# Editing a minibinder against flagellar protein FlbD

The target is the flagellar protein FlbD from an Armatimonadota bacterium.

Target sequence: MIKLTLFNDADVIVNADLIEFVERTPDTLVSLTTGKKVMVKESVEDVINKVISYRRLVAKNHRLFGPRGKNYSKTSVRGFGTWT

Starting binder: DPPVKFDREKGQVNGYSETKLMLAAGLLANRVGLEMVIDGNDPNPNIQAFLSTMFRFLEEAEKLGFPDDGDEDAIEALLDKRSRQLMAILRANQ

Folding the sequences together gives this model.
């Protein structure tokens, strides 16, 4: 998960595996595979760096992340680091 | 249970580093399939149950050396136990 900041200064914890798009509009819009969208104060680069840092922690702890018998999420976000 | 509180000066949430907290949140969310967690003041009982379980896991797992090369077998068993507990709570809250 990563922590992001909404424009009302509320903090939100987002499942990085569900992030589909991160767009500059001109603010940062994070779109989830579920159809939810959140506008955040972090830059696009900051969001991507948080996702990368989290992915490194996941890889370091891959044994604990091994999927087994879960029914809520088989949706993996194939995050594309492609920007325009 | 106390609400989730961010200490922005220390980069901590309820006394835990953000990195450790996000890793623990990720482990539980992966096991139970939770898509998003909103701030700790959200009255949603599923969000509160997730946050409460996450902090319980962290408290216990730190004693086992999580995440820095601790007893991985014991930590995995603890994660399984807390994930099943959370799943039961989420089902009861449907």
């Amino acid at each position: 998960m990563i922590k992001l900041t909404l424009f009302n200064d509320a903090d939100v914890i987002v499942n990085a595996d569900l992030i589909e798009f991160v767009e500059r509009t001109p603010d940062t819009l994070v779109s989830l595979t579920t159809g939810k969208k959140v506008m955040v104060k972090e830059s696009v680069e900051d969001v991507i760096n948080k996702v990368i840092s989290y992915r490194r922690l996941v890889a370091k702890n891959h044994r604990l992340f091994g999927p087994r018998g879960k029914n809520y999420s088989k949706t993996s976000v194939r995050g594309f680091g492609t920007w325009t | 249970d106390p609400p989730v509180k961010f200490d922005r000066e220390k980069g901590q949430v309820n006394g835990y580093s953000e990195t450790k907290l996000m890793l623990a949140a990720g482990l539980l969310a992966n096991r139970v399939g939770l898509e998003m967690v909103i701030d700790g003041n959200d009255p949603n009982p599923n969000i509160q149950a997730f946050l409460s379980t996450m902090f319980r896991f962290l408290e216990e797992a730190e004693k086992l050396g999580f995440p820095d090369d601790g007893d991985e077998d014991a930590i995995e068993a603890l994660l399984d136990k807390r994930s099943r507990q959370l799943m039961a709570i989420l089902r009861a809250n449907q």

Every structure and every effect on binding described here is a computer prediction, with nothing measured in the laboratory.

## 1. p.Met22Leu

Binder Met22, in helix 1, lies against target Met1, Ile2, Lys3 and Ile13, and shares a backbone hydrogen bond with Met1. Does p.Met22Leu help, hurt or make no difference?

Result: No real difference is predicted, so the starting binder remains the working design. Leucine keeps the same neighbors, which may suffice, although the backbone bond and binder Glu18's salt bridge to target Lys50 disappear.

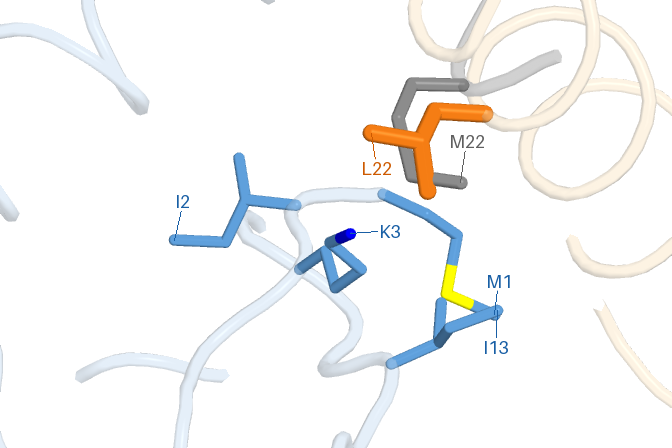
Edit p.Met22Leu, with the old side chain gray, the new one orange, and target Met1, Ile2, Lys3 and Ile13 blue. Only one of the repeated predictions is pictured each time, with dashes for its possible hydrogen bonds; only those that persist from model to model count as bonds in the text.

## 2. p.Ile75Val

In helix 3, binder Ile75 rests on target Leu64. Would you tag the p.Ile75Val variant as better, worse or a tie?

Result: A predicted tie, and Ile75 stays. Valine still reaches Leu64, so isoleucine's extra carbon seems dispensable.

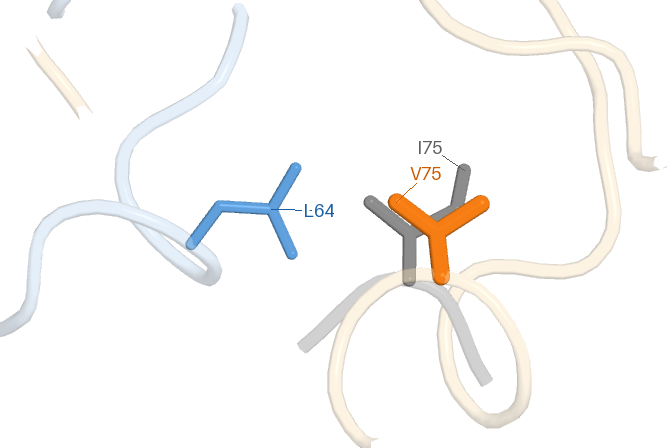
Edit p.Ile75Val beside target Leu64.

## 3. p.Gly26Met

Binder Gly26, in helix 1, only grazes target Met1, Tyr54 and Phe65. Does p.Gly26Met make a better or a worse binder?

Result: A worse binder is predicted, and Gly26 stays. The variant cannot be placed reliably on the target. Having no side chain, glycine probably permits a close approach that methionine obstructs.

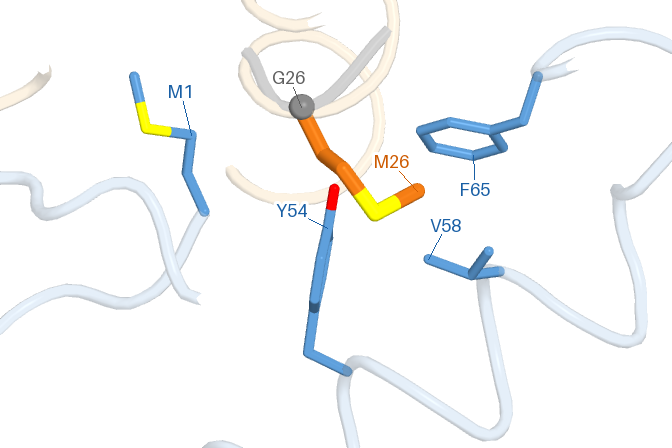
The p.Gly26Met variant laid onto the earlier design's pose, with target Met1, Tyr54, Val58 and Phe65.

## 4. p.Arg8Val

From a binder loop, Arg8 hydrogen-bonds to the backbone of target Asp9 and forms a salt bridge with target Asp11. Would binding be better or worse after p.Arg8Val?

Result: Neither; it is expected to be similar, and Arg8 stays. Valine makes no lasting contact, but the binder shifts and its Leu90 meets target Val77, perhaps offsetting the loss.

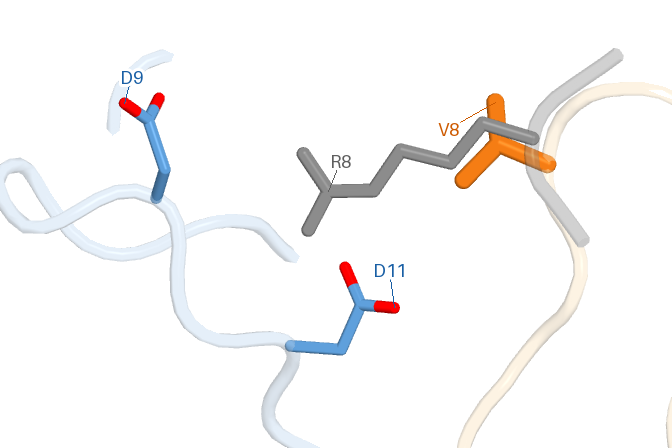
Edit p.Arg8Val with target Asp9 and Asp11.

## 5. p.Glu18Tyr

Binder Glu18, in helix 1, touches target Lys3 and forms a salt bridge with target Lys50. How would you rate p.Glu18Tyr: helpful, harmful or neutral?

Result: Neutral in the prediction, so Glu18 stays. Tyrosine lies against Lys3 and hydrogen-bonds to its backbone. Binder Asp39 gains contact with target Val12, while binder Met22 loses its backbone bond to target Met1. The Lys50 bridge appears replaceable.

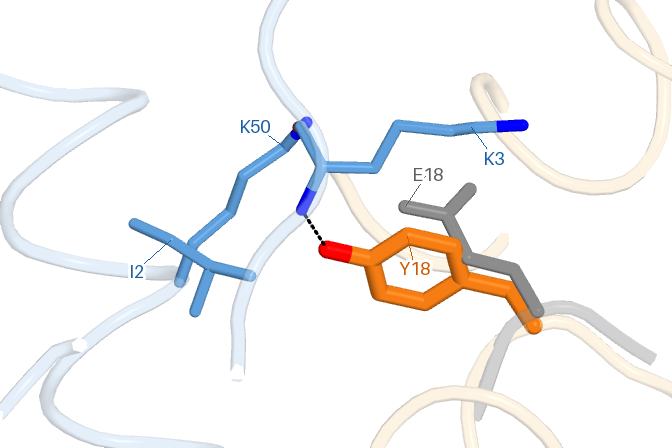
Edit p.Glu18Tyr with target Ile2, Lys3 and Lys50.

## 6. p.Leu23Arg

Binder Leu23, in helix 1, nestles against target Leu57 and Phe65. Is the p.Leu23Arg variant better, worse or tied?

Result: Worse, as modelled, and Leu23 stays. No dependable arrangement of the complex emerges. A likely reason is the cost of burying a charge against hydrophobic side chains.

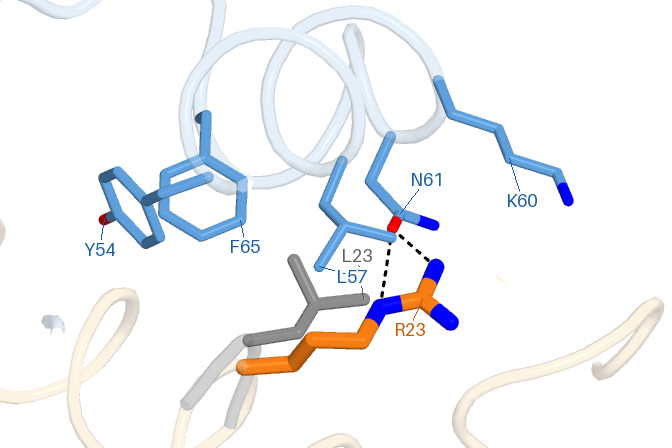
Edit p.Leu23Arg with target Tyr54, Leu57, Lys60, Asn61 and Phe65.

## 7. p.Glu35Phe

Binder loop residue Glu35 touches target Leu18 and Thr34. Can you judge whether p.Glu35Phe gives a better or a worse binder?

Result: Neither; predicted binding is comparable, and Glu35 stays. Phenylalanine keeps Leu18 and trades Thr34 for target Gly81, while binder Met22 loses its backbone bond to target Met1. The ring seems to exchange contacts without net benefit.

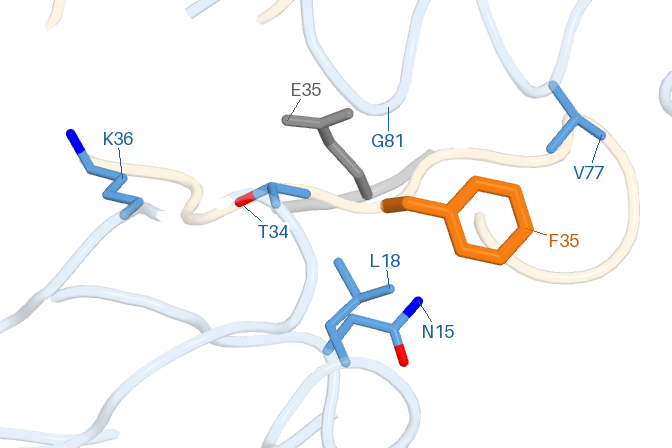
Edit p.Glu35Phe with target residues including Leu18, Thr34 and Gly81.

## 8. p.Glu18Lys

Binder Glu18 still sits against target Lys3 and pairs with target Lys50. Would the design bind better or worse after p.Glu18Lys?

Result: Worse, according to the prediction, so Glu18 stays. The binder's placement becomes uncertain. Since uncharged tyrosine is tolerated here, repulsion from the target's lysines is a likelier cause than loss of the salt bridge.

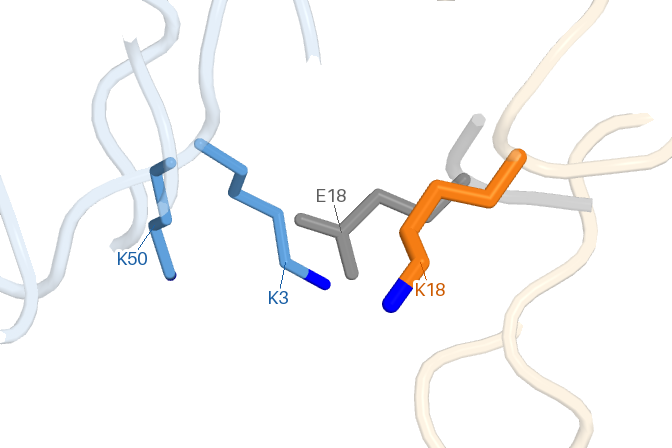
Edit p.Glu18Lys with target Lys3 and Lys50.

## 9. p.Leu21Phe

Binder Leu21, in helix 1, has no consistent contact with the target. Does p.Leu21Phe help, hurt or leave things level?

Result: It helps predicted binding and enters the working design. Phenylalanine reaches target Ile13, plausibly extending the hydrophobic interface, and binder Asn30 gains a hydrogen bond to the backbone of target Phe65.

The gain comes despite apparent costs. Binder Arg8 moves near the similarly charged target Lys3, binder Glu18 loses its bridge to target Lys50, and binder Met22 loses its backbone bond to target Met1.

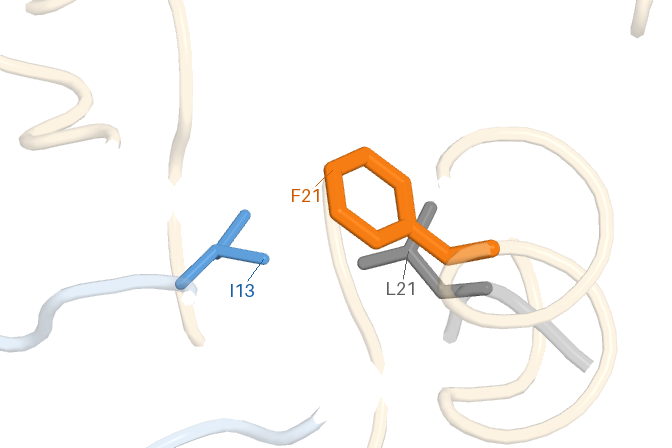
Edit p.Leu21Phe beside target Ile13.

## 10. p.Leu23Glu

In the new working design, binder Leu23 contacts target Leu57, Asn61 and Phe65. Which tag fits p.Leu23Glu: better, worse or tie?

Result: Worse, as computed, and Leu23 stays. Glutamate hydrogen-bonds to Asn61 but gives up leucine's packing, and the binder shifts. Its Val37 leaves target Val12 and Val14, its Ala29 meets target Met1, and its Asn30 switches hydrogen bonding from target Phe65 to Asn15 and Asp17. With either charge faring poorly, position 23 probably needs a hydrophobic side chain.

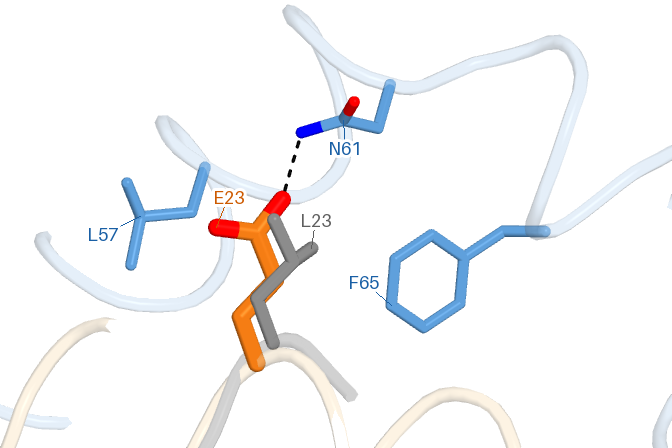
Edit p.Leu23Glu with target Leu57, Asn61 and Phe65.

## 11. p.Glu18Lys

With Phe21 in the binder, Glu18 forms a salt bridge with target Lys3. In this setting, does p.Glu18Lys yield a better or a worse binder?

Result: A far worse binder is predicted, and Glu18 stays. Again the complex has no trustworthy arrangement. The edit presumably turns attraction to Lys3 into repulsion.

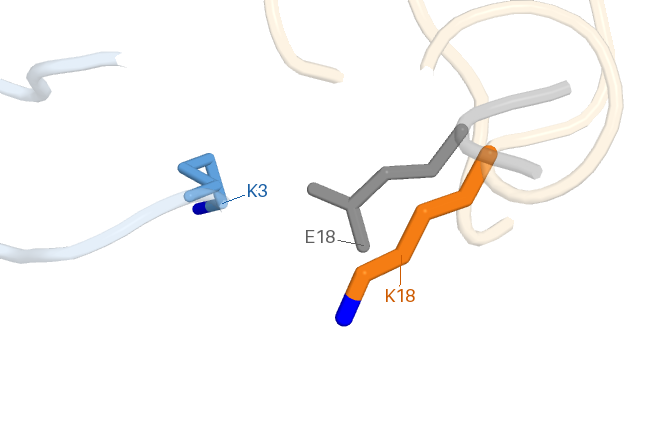
Edit p.Glu18Lys beside target Lys3.

## 12. p.Glu35Phe

Binder Glu35 now leans from its loop onto target Leu18 alone. Would binding be better or worse after p.Glu35Phe?

Result: Neither; modelled binding is similar, and Glu35 stays. The ring touches target Leu18, Arg78 and Gly81. Broader contact brings no evident advantage, suggesting that this side chain contributes little.

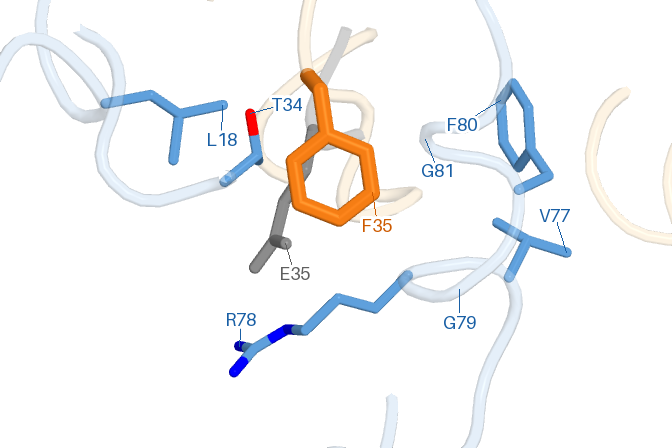
Edit p.Glu35Phe with target residues including Leu18, Arg78 and Gly81.

## 13. p.Phe50Ile

Binder Phe50, in helix 2, makes no sustained contact with the target. Would you rate p.Phe50Ile helpful, harmful or neutral?

Result: Helpful in the prediction, so it joins p.Leu21Phe in the working design. Isoleucine does not engage the target either, but the binder resettles. Its Met22 regains the backbone bond to target Met1, its Ala29 meets that same residue, and its Leu23 reaches target Val58. Binder Phe6, Thr19 and Phe21 lose touch with target Asp11, Leu57 and Ile13, respectively.

Contacts at position 50 cannot explain the gain; altered packing within the binder may be responsible.

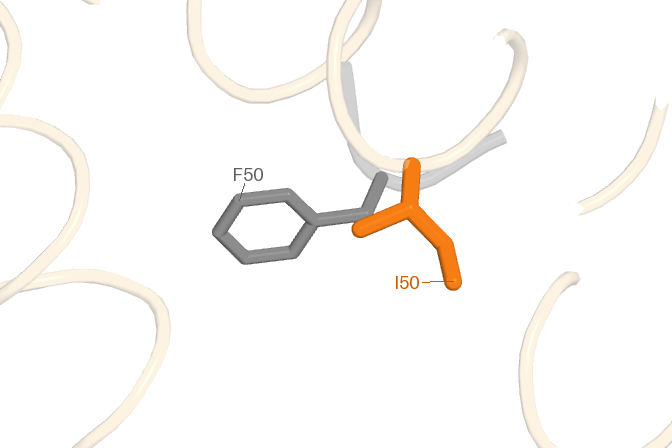
Edit p.Phe50Ile, with the old binder laid onto the new pose and no target residue near enough to draw.

## 14. p.Gly40Val

Binder loop residue Gly40 just brushes target Ala10 and Asp11. Is p.Gly40Val better, worse or a tie?

Result: Far better, as predicted, and the working design takes it on. Valine rests against Asp11, and their backbones share a hydrogen bond. Being less flexible than glycine and suited to extended conformations, valine may hold the loop in shape to pair with this target strand.

The pose also moves. Binder Arg8 gains a salt bridge to target Asp9, and binder Met22 and Asn30 meet target Ile2 and Phe65, respectively. Binder Phe6 leaves target Ile13, and binder Asn30 and Glu35 lose hydrogen bonds to target Asn15.

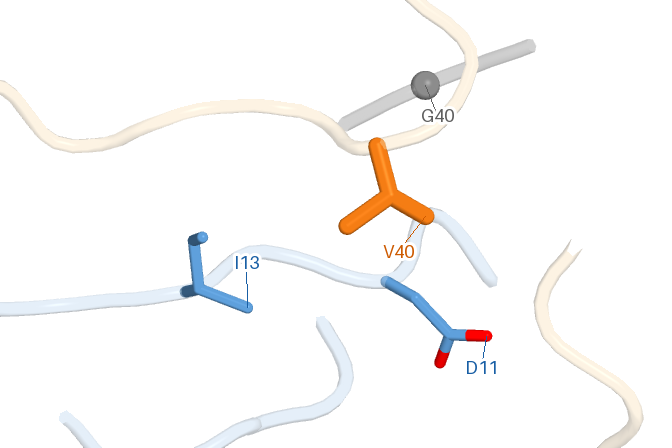
Edit p.Gly40Val with target Asp11 and Ile13, the old binder laid onto the new pose.

## 15. p.Asp80Thr

Binder Asp80, in helix 3, has no regular partner on the target. Does p.Asp80Thr turn the design into a better or a worse binder?

Result: Neither; computed binding is comparable, and Asp80 stays. Threonine finds no partner either. Binder Asp73 loses its salt bridge to target Arg63, apparently at little cost.

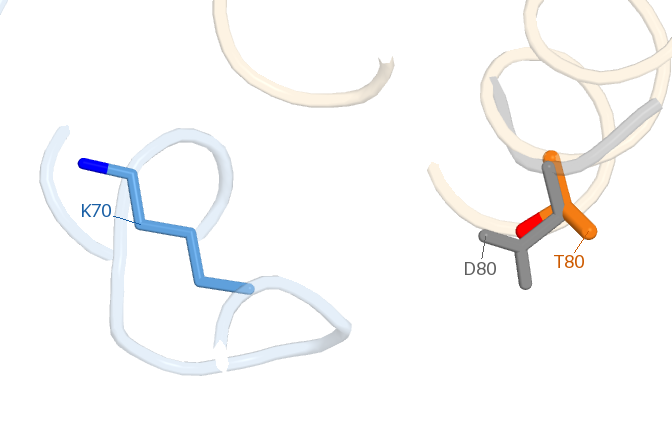
Edit p.Asp80Thr with target Lys70.

## 16. p.Asp80Glu

The edit p.Asp80Glu lengthens the same unengaged binder side chain and keeps its charge. Would the design bind better or worse?

Result: Neither; similar binding is expected, and Asp80 stays. Glutamate also makes no lasting contact. Binder Asp73 and Glu76 lose their bridges to target Arg63 and Arg68, respectively, which suggests these pairings are secondary.

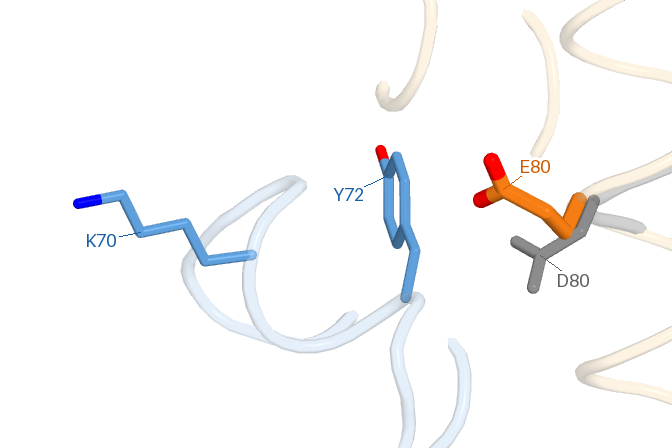
Edit p.Asp80Glu with target Lys70 and Tyr72.

## What FlbD wants from a binder

The best design overall carries p.Leu21Phe, p.Gly40Val and p.Phe50Ile. It is predicted to bind far better than the start, with a confidently modelled interface.

Final binder: DPPVKFDREKGQVNGYSETKFMLAAGLLANRVGLEMVIDVNDPNPNIQAILSTMFRFLEEAEKLGFPDDGDEDAIEALLDKRSRQLMAILRANQ

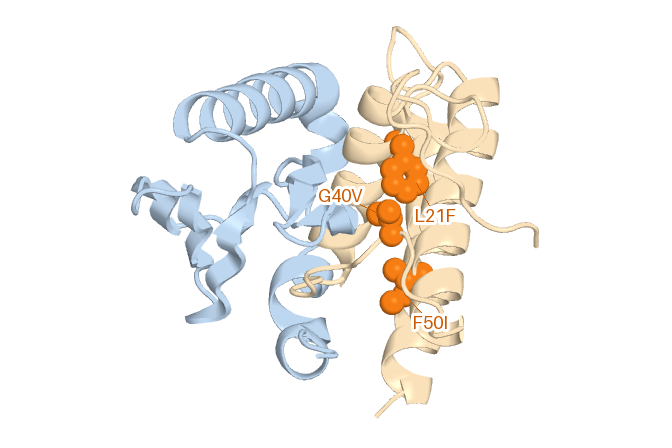
The whole final complex, with the target pale blue, the binder pale orange and side chains that differ from the start as orange spheres.

The predictions favor a hydrophobic face on binder helix 1. Met22 covers target Met1, Ile2, Lys3 and Ile13, with leucine an acceptable substitute. Binder Leu23 and Leu27 together cover target Leu57, Val58, Leu64 and Phe65. On the same helix, glycine is preferred to methionine at 26, and glutamate or tyrosine suits 18.

They also favor a binder loop that pairs with the target's strand. Ile38 and Val40 make backbone bonds to target Ile13 and Asp11, while binder Val37 lies on target Val12, Val14 and Lys36. Binder Phe21 and Ile50 are favored too, although neither steadily touches the target in the final complex.

Binder helix 3 adds isoleucine or valine at 75 against target Leu64, and acidic residues near target Arg63 and Arg68. Binder positions 8, 35 and 80 tolerate the edits tried. The predictions advise against a positive charge at binder position 18, either charge at 23, and bulk at 26.